The target is ribonuclease P protein component, from Bacteria, and the binder is a nanobody; both are numbered sequentially along the chains shown.

Target sequence: MAVKENLPKYERICKENDIQLLFDKGEGFSVYPFRVVFLFRRDESRPVTCRLLVSVSKKRFHHAIKRNRVKRLIRESWRKNKAPLYEICQKDNISVDVALVYTATVIHSYEELFKKTQKVVHDLAKKYGSSHETHSKTAR

Starting nanobody: QVQLVESGGGLVQPRGSLRLSCAASGFTFRNADVSWYRQAPGKEREMVSTITPFEDKTNYSDSVKGRFTISRDNAKNTVYLHMNSLKPEDTAVYYCNADYGLSEPWGQGTQVTVSS

Co-folded model of the target and the binder:
Amino acid sequence: MAVKENLPKYERICKENDIQLLFDKGEGFSVYPFRVVFLFRRDESRPVTCRLLVSVSKKRFHHAIKRNRVKRLIRESWRKNKAPLYEICQKDNISVDVALVYTATVIHSYEELFKKTQKVVHDLAKKYGSSHETHSKTAR
Amino acid sequence: QVQLVESGGGLVQPRGSLRLSCAASGFTFRNADVSWYRQAPGKEREMVSTITPFEDKTNYSDSVKGRFTISRDNAKNTVYLHMNSLKPEDTAVYYCNADYGLSEPWGQGTQVTVSS
């Protein structure tokens, strides 16, 4: 099934407990200007979900207009680049929550954010593949 | 619950050394930027040192460069400040601060006093 380039509500992390779990147990890496925090979850009793949270702090941007602008650019970049990760989630019946924490104090261009988001998605897929490669041959 | 607890402060003679610790809980410590700040009586709180997650990039204020070293031990959820060549002007309450992406908690502080 082809991954659509929209970002509906069920692909956004909204529940406080889910957000707390992500930042409590999630793994992380950096692709400047992002700090990436992520958590893969396998629960075959529940539908697969692949969700995004975008975090832009008042510390880095005092004005809400600028924070909202940055969030929109990041969400647009994500929706255009998310497909390889979502395809893995669907194929392997695994859920993922991802937070993109913006760590720069300037608003980067959409073109730059697009390229960095593409690298984030690639790196997430790579980390998943590395973590699960050895288990598929021994599972019974 | 998110918590930062500083320890290791005390009274030390000039040119002495001290190691501060900041123990973290309630969040994934290895994903956080961690900083040390200090506040002397009658002065504003100022940055002393920072360390980034993952690449462990460090930064220091000019007043402590070459004398202080920040480090982290992700297995123990702890950040350290190794303070060497201490001066009376280093006397302050030292605070740990973390930025883990959801909030930016502070510790309670630990007193460092360098006697003249």

All structures and effects described here were computed from models and interface scores, not measured by experiment.

The first step makes two mutations in the starting design, the first incumbent: aspartate 33 to proline and glycine 101 to aspartate. Together they are predicted to be strongly damaging, so the incumbent stays. Asp33, in CDR1, forms a salt bridge with the target's Arg35, and Gly101, in CDR3, makes a backbone hydrogen bond to the target's Ser55. With both changed, the model finds no reliable placement for the binder. A likely contributor is that proline has no negative charge to offer Arg35.

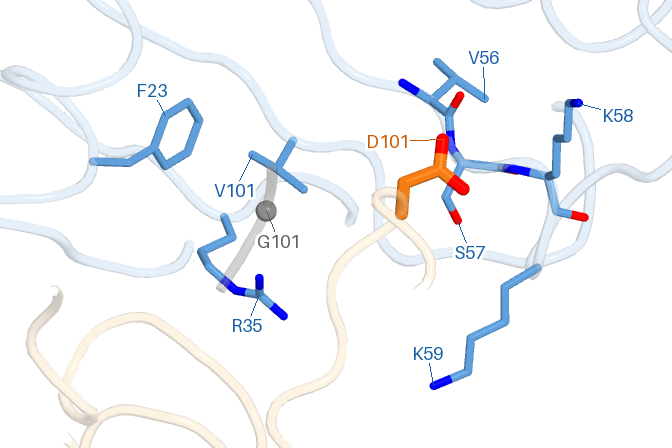
Close-up of glycine 101 to aspartate, laid onto the earlier design's pose, with the old side chain gray, the new one orange, and target residues including Arg35, Ser57 and Lys59 blue. In every panel, a dashed line is a polar contact in that particular model; the text follows the consensus of the predictions, so the two can differ.

The second step pairs asparagine 31 to isoleucine with leucine 102 to glutamate. Strong damage is predicted again, and the incumbent is unchanged. In CDR1, the Asn31 side chain hydrogen-bonds to the backbone of the target's Gly26 and Gly28, while its own backbone bonds to Arg35. In CDR3, Leu102 lies against the target's Ile19 and Phe23. The variant has no trustworthy pose; plausibly, a charged glutamate is poorly suited to that greasy surface.

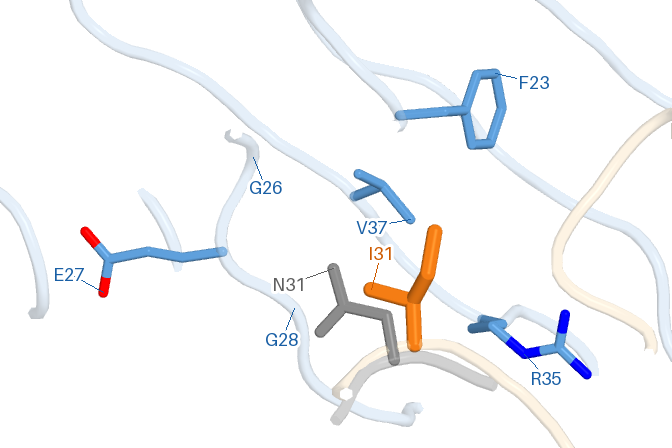
Close-up of asparagine 31 to isoleucine, laid onto the earlier design's pose, near the target's Phe23, Gly26, Gly28 and Arg35.

Next come asparagine 97 to tyrosine and aspartate 99 to histidine, both in CDR3. This pair is predicted to be advantageous and becomes the incumbent. Asn97 had no steady contact with the target; Tyr97 hydrogen-bonds to Ser57 and rests on Lys59. Asp99 gives up its salt bridges with the target's Arg35 and Arg60, and His99 instead hydrogen-bonds to Ser55 and Arg60 and packs against Ser57. The gain may come partly from tyrosine's large ring covering a surface that asparagine left unused, though the two mutations were not separated.

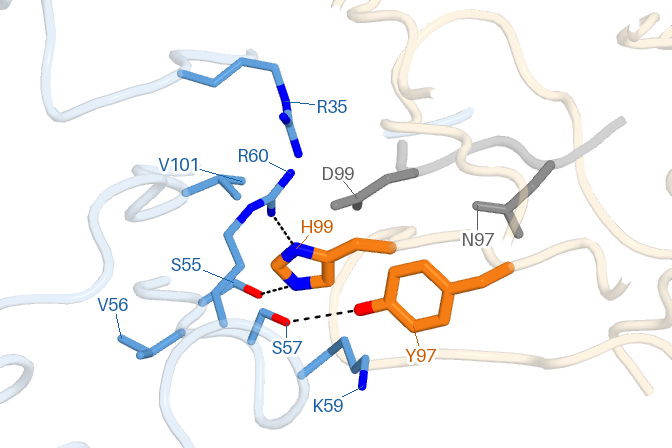
Close-up of asparagine 97 to tyrosine and aspartate 99 to histidine, near the target's Ser55, Ser57, Lys59 and Arg60.

In the fourth step, aspartate 33 to tryptophan joins glutamate 55 to tyrosine, in CDR2. The combination is predicted to be strongly damaging and is dropped. In the incumbent, Asp33 bridges both Arg35 and Arg60 of the target, while Glu55 makes only slight contact with Ser30. Trp33 turns to the target's Thr103 instead, Tyr55 finds no steady partner, and the binder's Phe54 loses its contact with Phe29. The simplest inference is that a neutral ring cannot replace a negative charge beside two arginines.

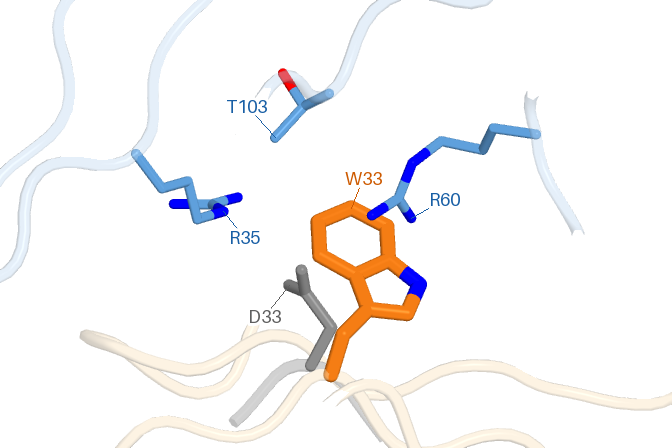
Close-up of aspartate 33 to tryptophan, near the target's Arg35, Arg60 and Thr103.

Threonine 28 to leucine and proline 53 to lysine follow. They too are predicted to be strongly damaging, leaving the incumbent in place. Thr28, in CDR1, lightly meets the target's Phe23 and Asp24; Pro53, in CDR2, sits against Arg35. No dependable pose emerges for the variant. Lysine at 53 would put a positive charge near the positive Arg35, which probably repels it.

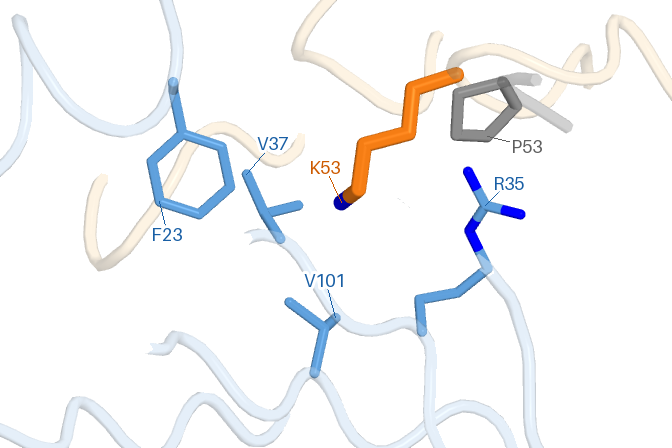
Close-up of proline 53 to lysine, near the target's Phe23, Arg35, Val37 and Val101.

The sixth step changes two CDR1 residues, arginine 30 to lysine and alanine 32 to asparagine. The pair is predicted to be advantageous and is carried forward. Arg30 hydrogen-bonds to the backbone of the target's Asp24, Lys25 and Gly26; Lys30 keeps only the bond to Gly26. Asn32 gains a faint contact with Phe23 where Ala32 had none. Elsewhere, His99 now packs on Ser55 and Tyr100 on Gln20. With bonds lost at position 30, these contacts do not clearly explain the improvement.

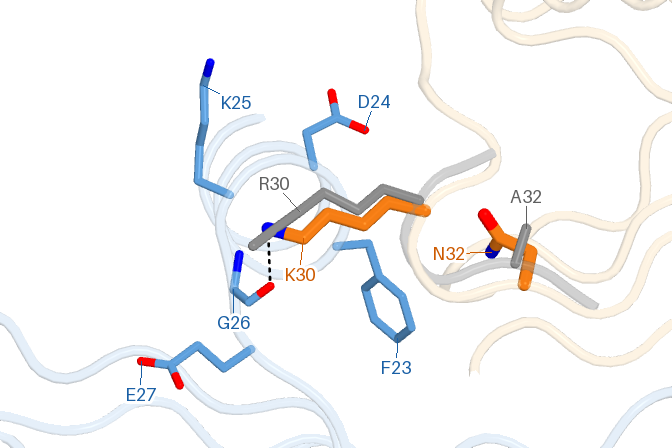
Close-up of arginine 30 to lysine and alanine 32 to asparagine, near the target's Phe23, Asp24, Lys25 and Gly26.

Two neighbors in CDR3 change next: glycine 101 to serine and leucine 102 to methionine. The prediction is strongly damaging, and the incumbent holds. Gly101 bonds through its backbone to the target's Ser55, and Leu102 packs against Ile19, Leu53 and Ser55. The variant yields no convincing pose. Methionine is also hydrophobic, so lost greasiness is an unlikely cause; perhaps even serine's small side chain is too much at 101.

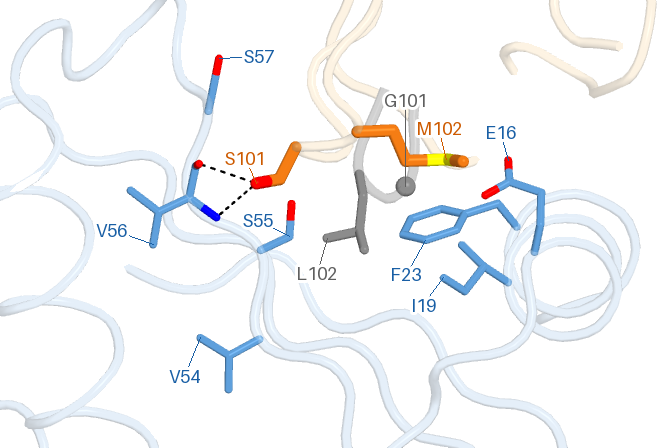
Close-up of glycine 101 to serine and leucine 102 to methionine, near the target's Ile19, Phe23, Ser55 and Ser57.

Histidine 99 to tryptophan is then combined with leucine 102 to glycine. This is predicted to be strongly damaging, and neither mutation is kept. Trp99 retains the hydrogen bond to the target's Ser55 and the packing on Ser55, Val56 and Ser57, and even adds Val101. Gly102, however, only grazes Ile19, Leu53 and Ser55, where Leu102 packed firmly. Losing that hydrophobic side chain is the likelier cause, although hydrogen bonds from Thr28 and Tyr100 to Asp24 disappear as well.

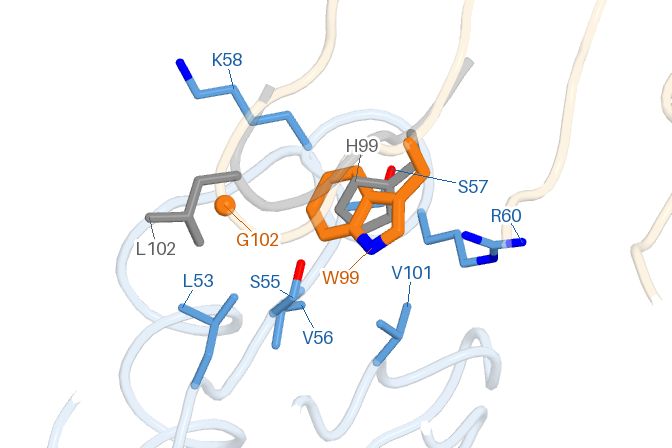
Close-up of histidine 99 to tryptophan and leucine 102 to glycine, near the target's Leu53, Ser55, Val56 and Val101.

The ninth step tries threonine 28 to alanine with glutamate 104 to lysine. Strong damage is predicted, and the incumbent remains. Ala28 keeps the backbone hydrogen bond to the target's Asp24 but loses the one from the side chain. Glu104, in CDR3, packs on Ser57 and Lys58 and hydrogen-bonds to the backbone of Lys58 and Lys59; Lys104 has no steady contact, and the whole binder shifts. Reversing the charge beside two target lysines probably drives it away.

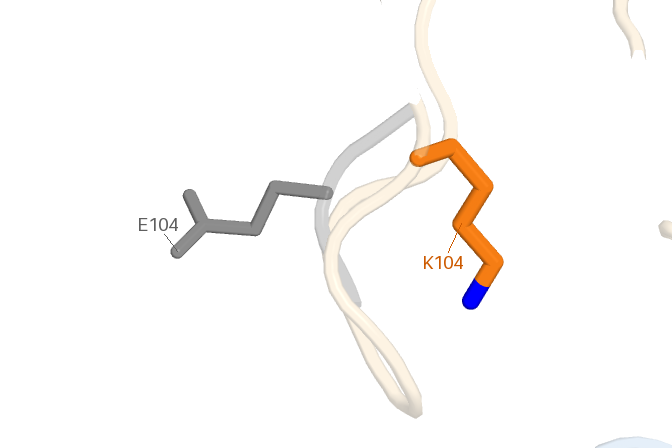
Close-up of glutamate 104 to lysine, with the old binder laid onto the new pose and no target residue near enough to be drawn.

Now aspartate 33 to tyrosine accompanies phenylalanine 54 to histidine. The result is predicted to be strongly damaging, so the incumbent carries on. Asp33 holds salt bridges with the target's Arg35 and Arg60, and Phe54, in CDR2, packs against Gly28, Phe29 and Arg35. The model cannot place the variant with confidence. As with tryptophan, tyrosine at 33 lacks the charge that the arginines appear to call for.

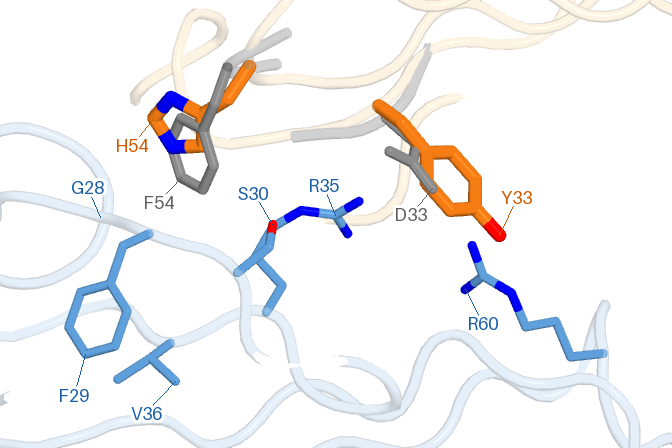
Close-up of aspartate 33 to tyrosine and phenylalanine 54 to histidine, laid onto the earlier design's pose, near the target's Gly28, Phe29, Arg35 and Arg60.

The same two positions change again, this time aspartate 33 to arginine and phenylalanine 54 to leucine. These are also predicted to be strongly damaging, and the incumbent is retained. The contacts at stake are those of the previous step, and again no reliable pose results. Arginine at 33 would set positive against positive, a likely source of repulsion. Whether leucine at 54 does harm of its own cannot be told.

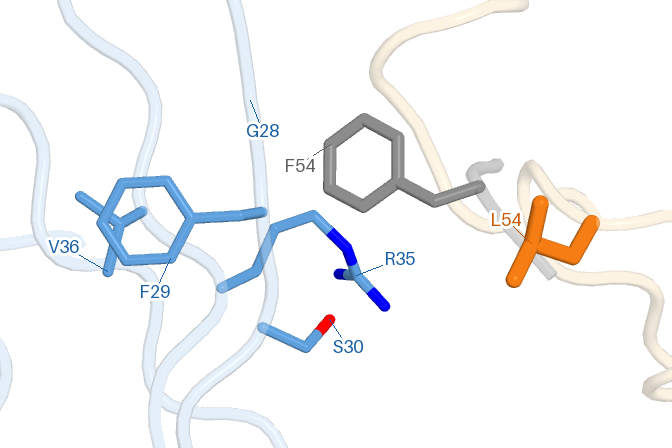
Close-up of phenylalanine 54 to leucine, laid onto the earlier design's pose, near the target's Gly28, Phe29, Ser30 and Arg35.

Tyrosine 97 to glycine and tyrosine 100 to valine come next, both in CDR3. They are predicted to be plainly damaging, though less severely than many earlier pairs, and are not adopted. Gly97 hardly meets the target's Lys59, on which Tyr97 rested. Tyr100 had packed on Gln20, Phe23 and Asp24 and hydrogen-bonded to Asp24 and to the backbone of Gln20; Val100 has no steady contact. Valine is smaller and has no hydroxyl, which fits this loss.

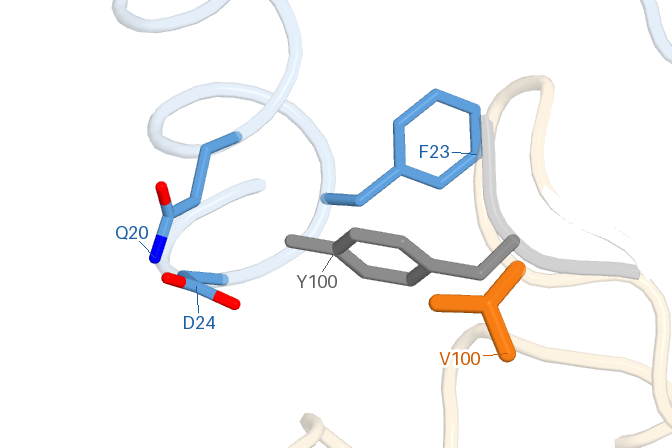
Close-up of tyrosine 100 to valine, near the target's Gln20, Phe23 and Asp24.

Two more CDR1 mutations follow, threonine 28 to arginine and phenylalanine 29 to leucine. Predicted to be advantageous, they give a new incumbent. Arg28 keeps the backbone hydrogen bond to the target's Asp24 and packs on that residue, in place of threonine's side-chain bond. Position 29 has no steady target contact before or after. Arginine's positive charge near a negative aspartate may help, but any separate effect of leucine 29 is unknown.

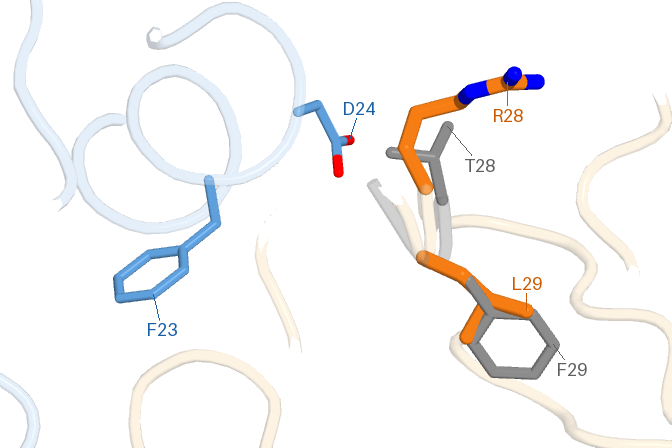
Close-up of threonine 28 to arginine and phenylalanine 29 to leucine, near the target's Phe23 and Asp24.

Glutamate 55 to leucine and leucine 102 to tryptophan form the next pair. It is predicted to be strongly damaging, and the incumbent stays. Glu55 now hydrogen-bonds to the target's Ser30, a bond that leucine cannot make, and Leu55 has no steady contact. Trp102 still packs on Ile19 and Leu53 but no longer on Ser55, and Tyr100 loses its packing on Asp24. Tryptophan's bulk may fit poorly where leucine sat.

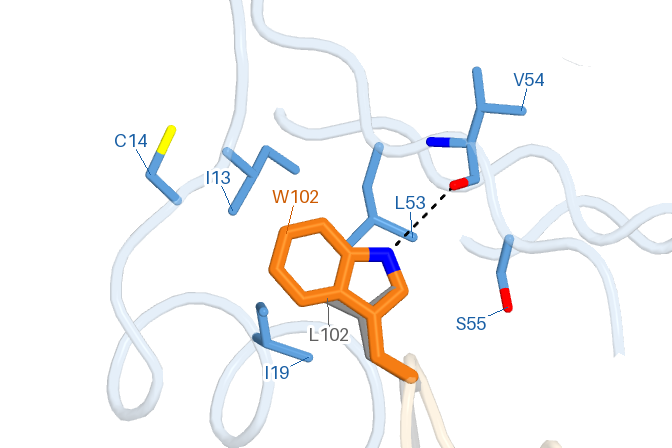
Close-up of leucine 102 to tryptophan, near the target's Ile19, Leu53, Val54 and Ser55.

Asparagine 31 to leucine is tested with tyrosine 97 to phenylalanine. Once more the prediction is strongly damaging, and the pair is set aside. Phe97 still rests on the target's Lys59, as Tyr97 did. Leu31 packs on Phe23 and Val37, but the hydrogen bonds from Asn31 to the backbone of Phe23 and Gly26 are gone. Arg28 picks up new bonds to the backbone nearby, evidently without compensating. A hydrocarbon side chain cannot hydrogen-bond, which probably matters here.

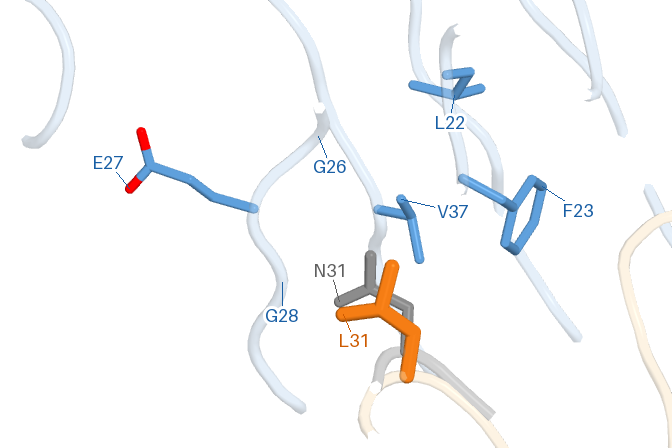
Close-up of asparagine 31 to leucine, near the target's Phe23, Gly26, Gly28 and Val37.

The sixteenth step joins lysine 30 to leucine with phenylalanine 54 to serine. It is predicted to be strongly damaging, and the incumbent is kept. Leu30 loses the hydrogen bond to the backbone of the target's Gly26 and only brushes Arg35. Ser54 gains a hydrogen bond to Ser30 but gives up Phe54's packing on Gly28, Phe29 and Arg35, and the Asp33 salt bridge with Arg35 breaks. The small polar serine probably cannot cover the surface that the aromatic ring did.

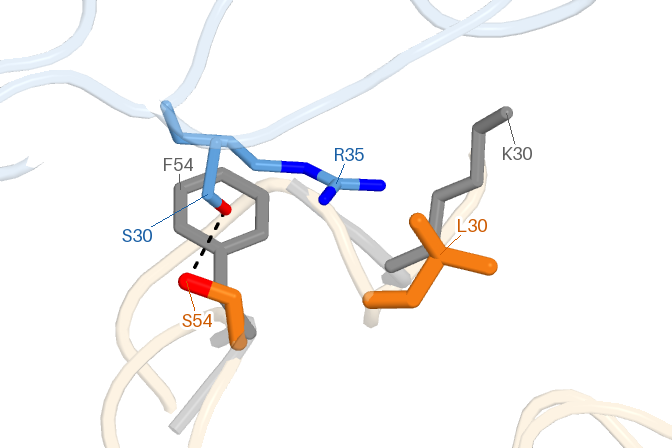
Close-up of lysine 30 to leucine and phenylalanine 54 to serine, with the old binder laid onto the new pose, near the target's Ser30 and Arg35.

The best design is therefore the one from the thirteenth step, which carries all three advantageous pairs and is predicted to be far better than the start.

Final nanobody: QVQLVESGGGLVQPRGSLRLSCAASGFRLKNNDVSWYRQAPGKEREMVSTITPFEDKTNYSDSVKGRFTISRDNAKNTVYLHMNSLKPEDTAVYYCYAHYGLSEPWGQGTQVTVSS

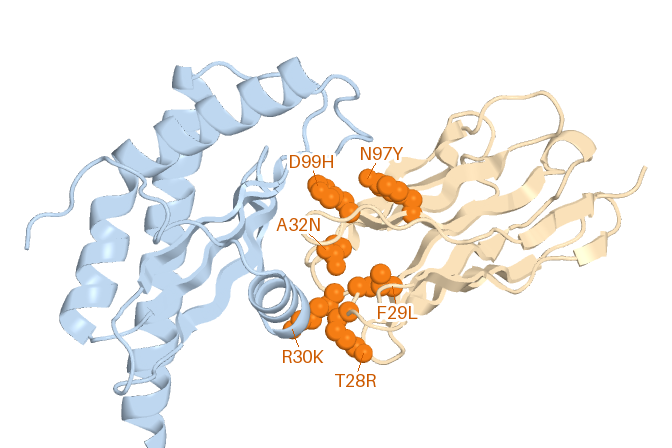
The whole final complex, with the target pale blue, the binder pale orange, and the side chains that differ from the start shown as orange spheres.

For this target, the predictions favor a binder that matches charge and shape across three neighboring patches. Beside the target's Arg35 and Arg60, they favor a negative Asp33: proline, tryptophan, tyrosine and arginine all appeared in damaging pairs. Next to it, Phe54 covers Gly28, Phe29 and Arg35, and histidine, leucine and serine fared badly there, though always with a partner mutation. Around Phe23 to Gly26, the favored set is Arg28 near Asp24, a polar Asn31 that can reach the backbone, and a large, hydrogen-bonding Tyr100. In CDR3, Leu102 suits the pocket near Ile19 and Leu53 better than anything tried, whether charged, missing, longer or bulkier, and Gly101 is best left alone. Tyr97 and His99 serve the Ser55 to Arg60 stretch, where Glu104 also complements the lysines. The things to avoid are added positive charge facing the arginines and lysines, and greasy replacements for hydrogen-bonding side chains. Because every step changed two residues at once, these position-by-position lessons remain inferences, and single mutations would be the way to test them.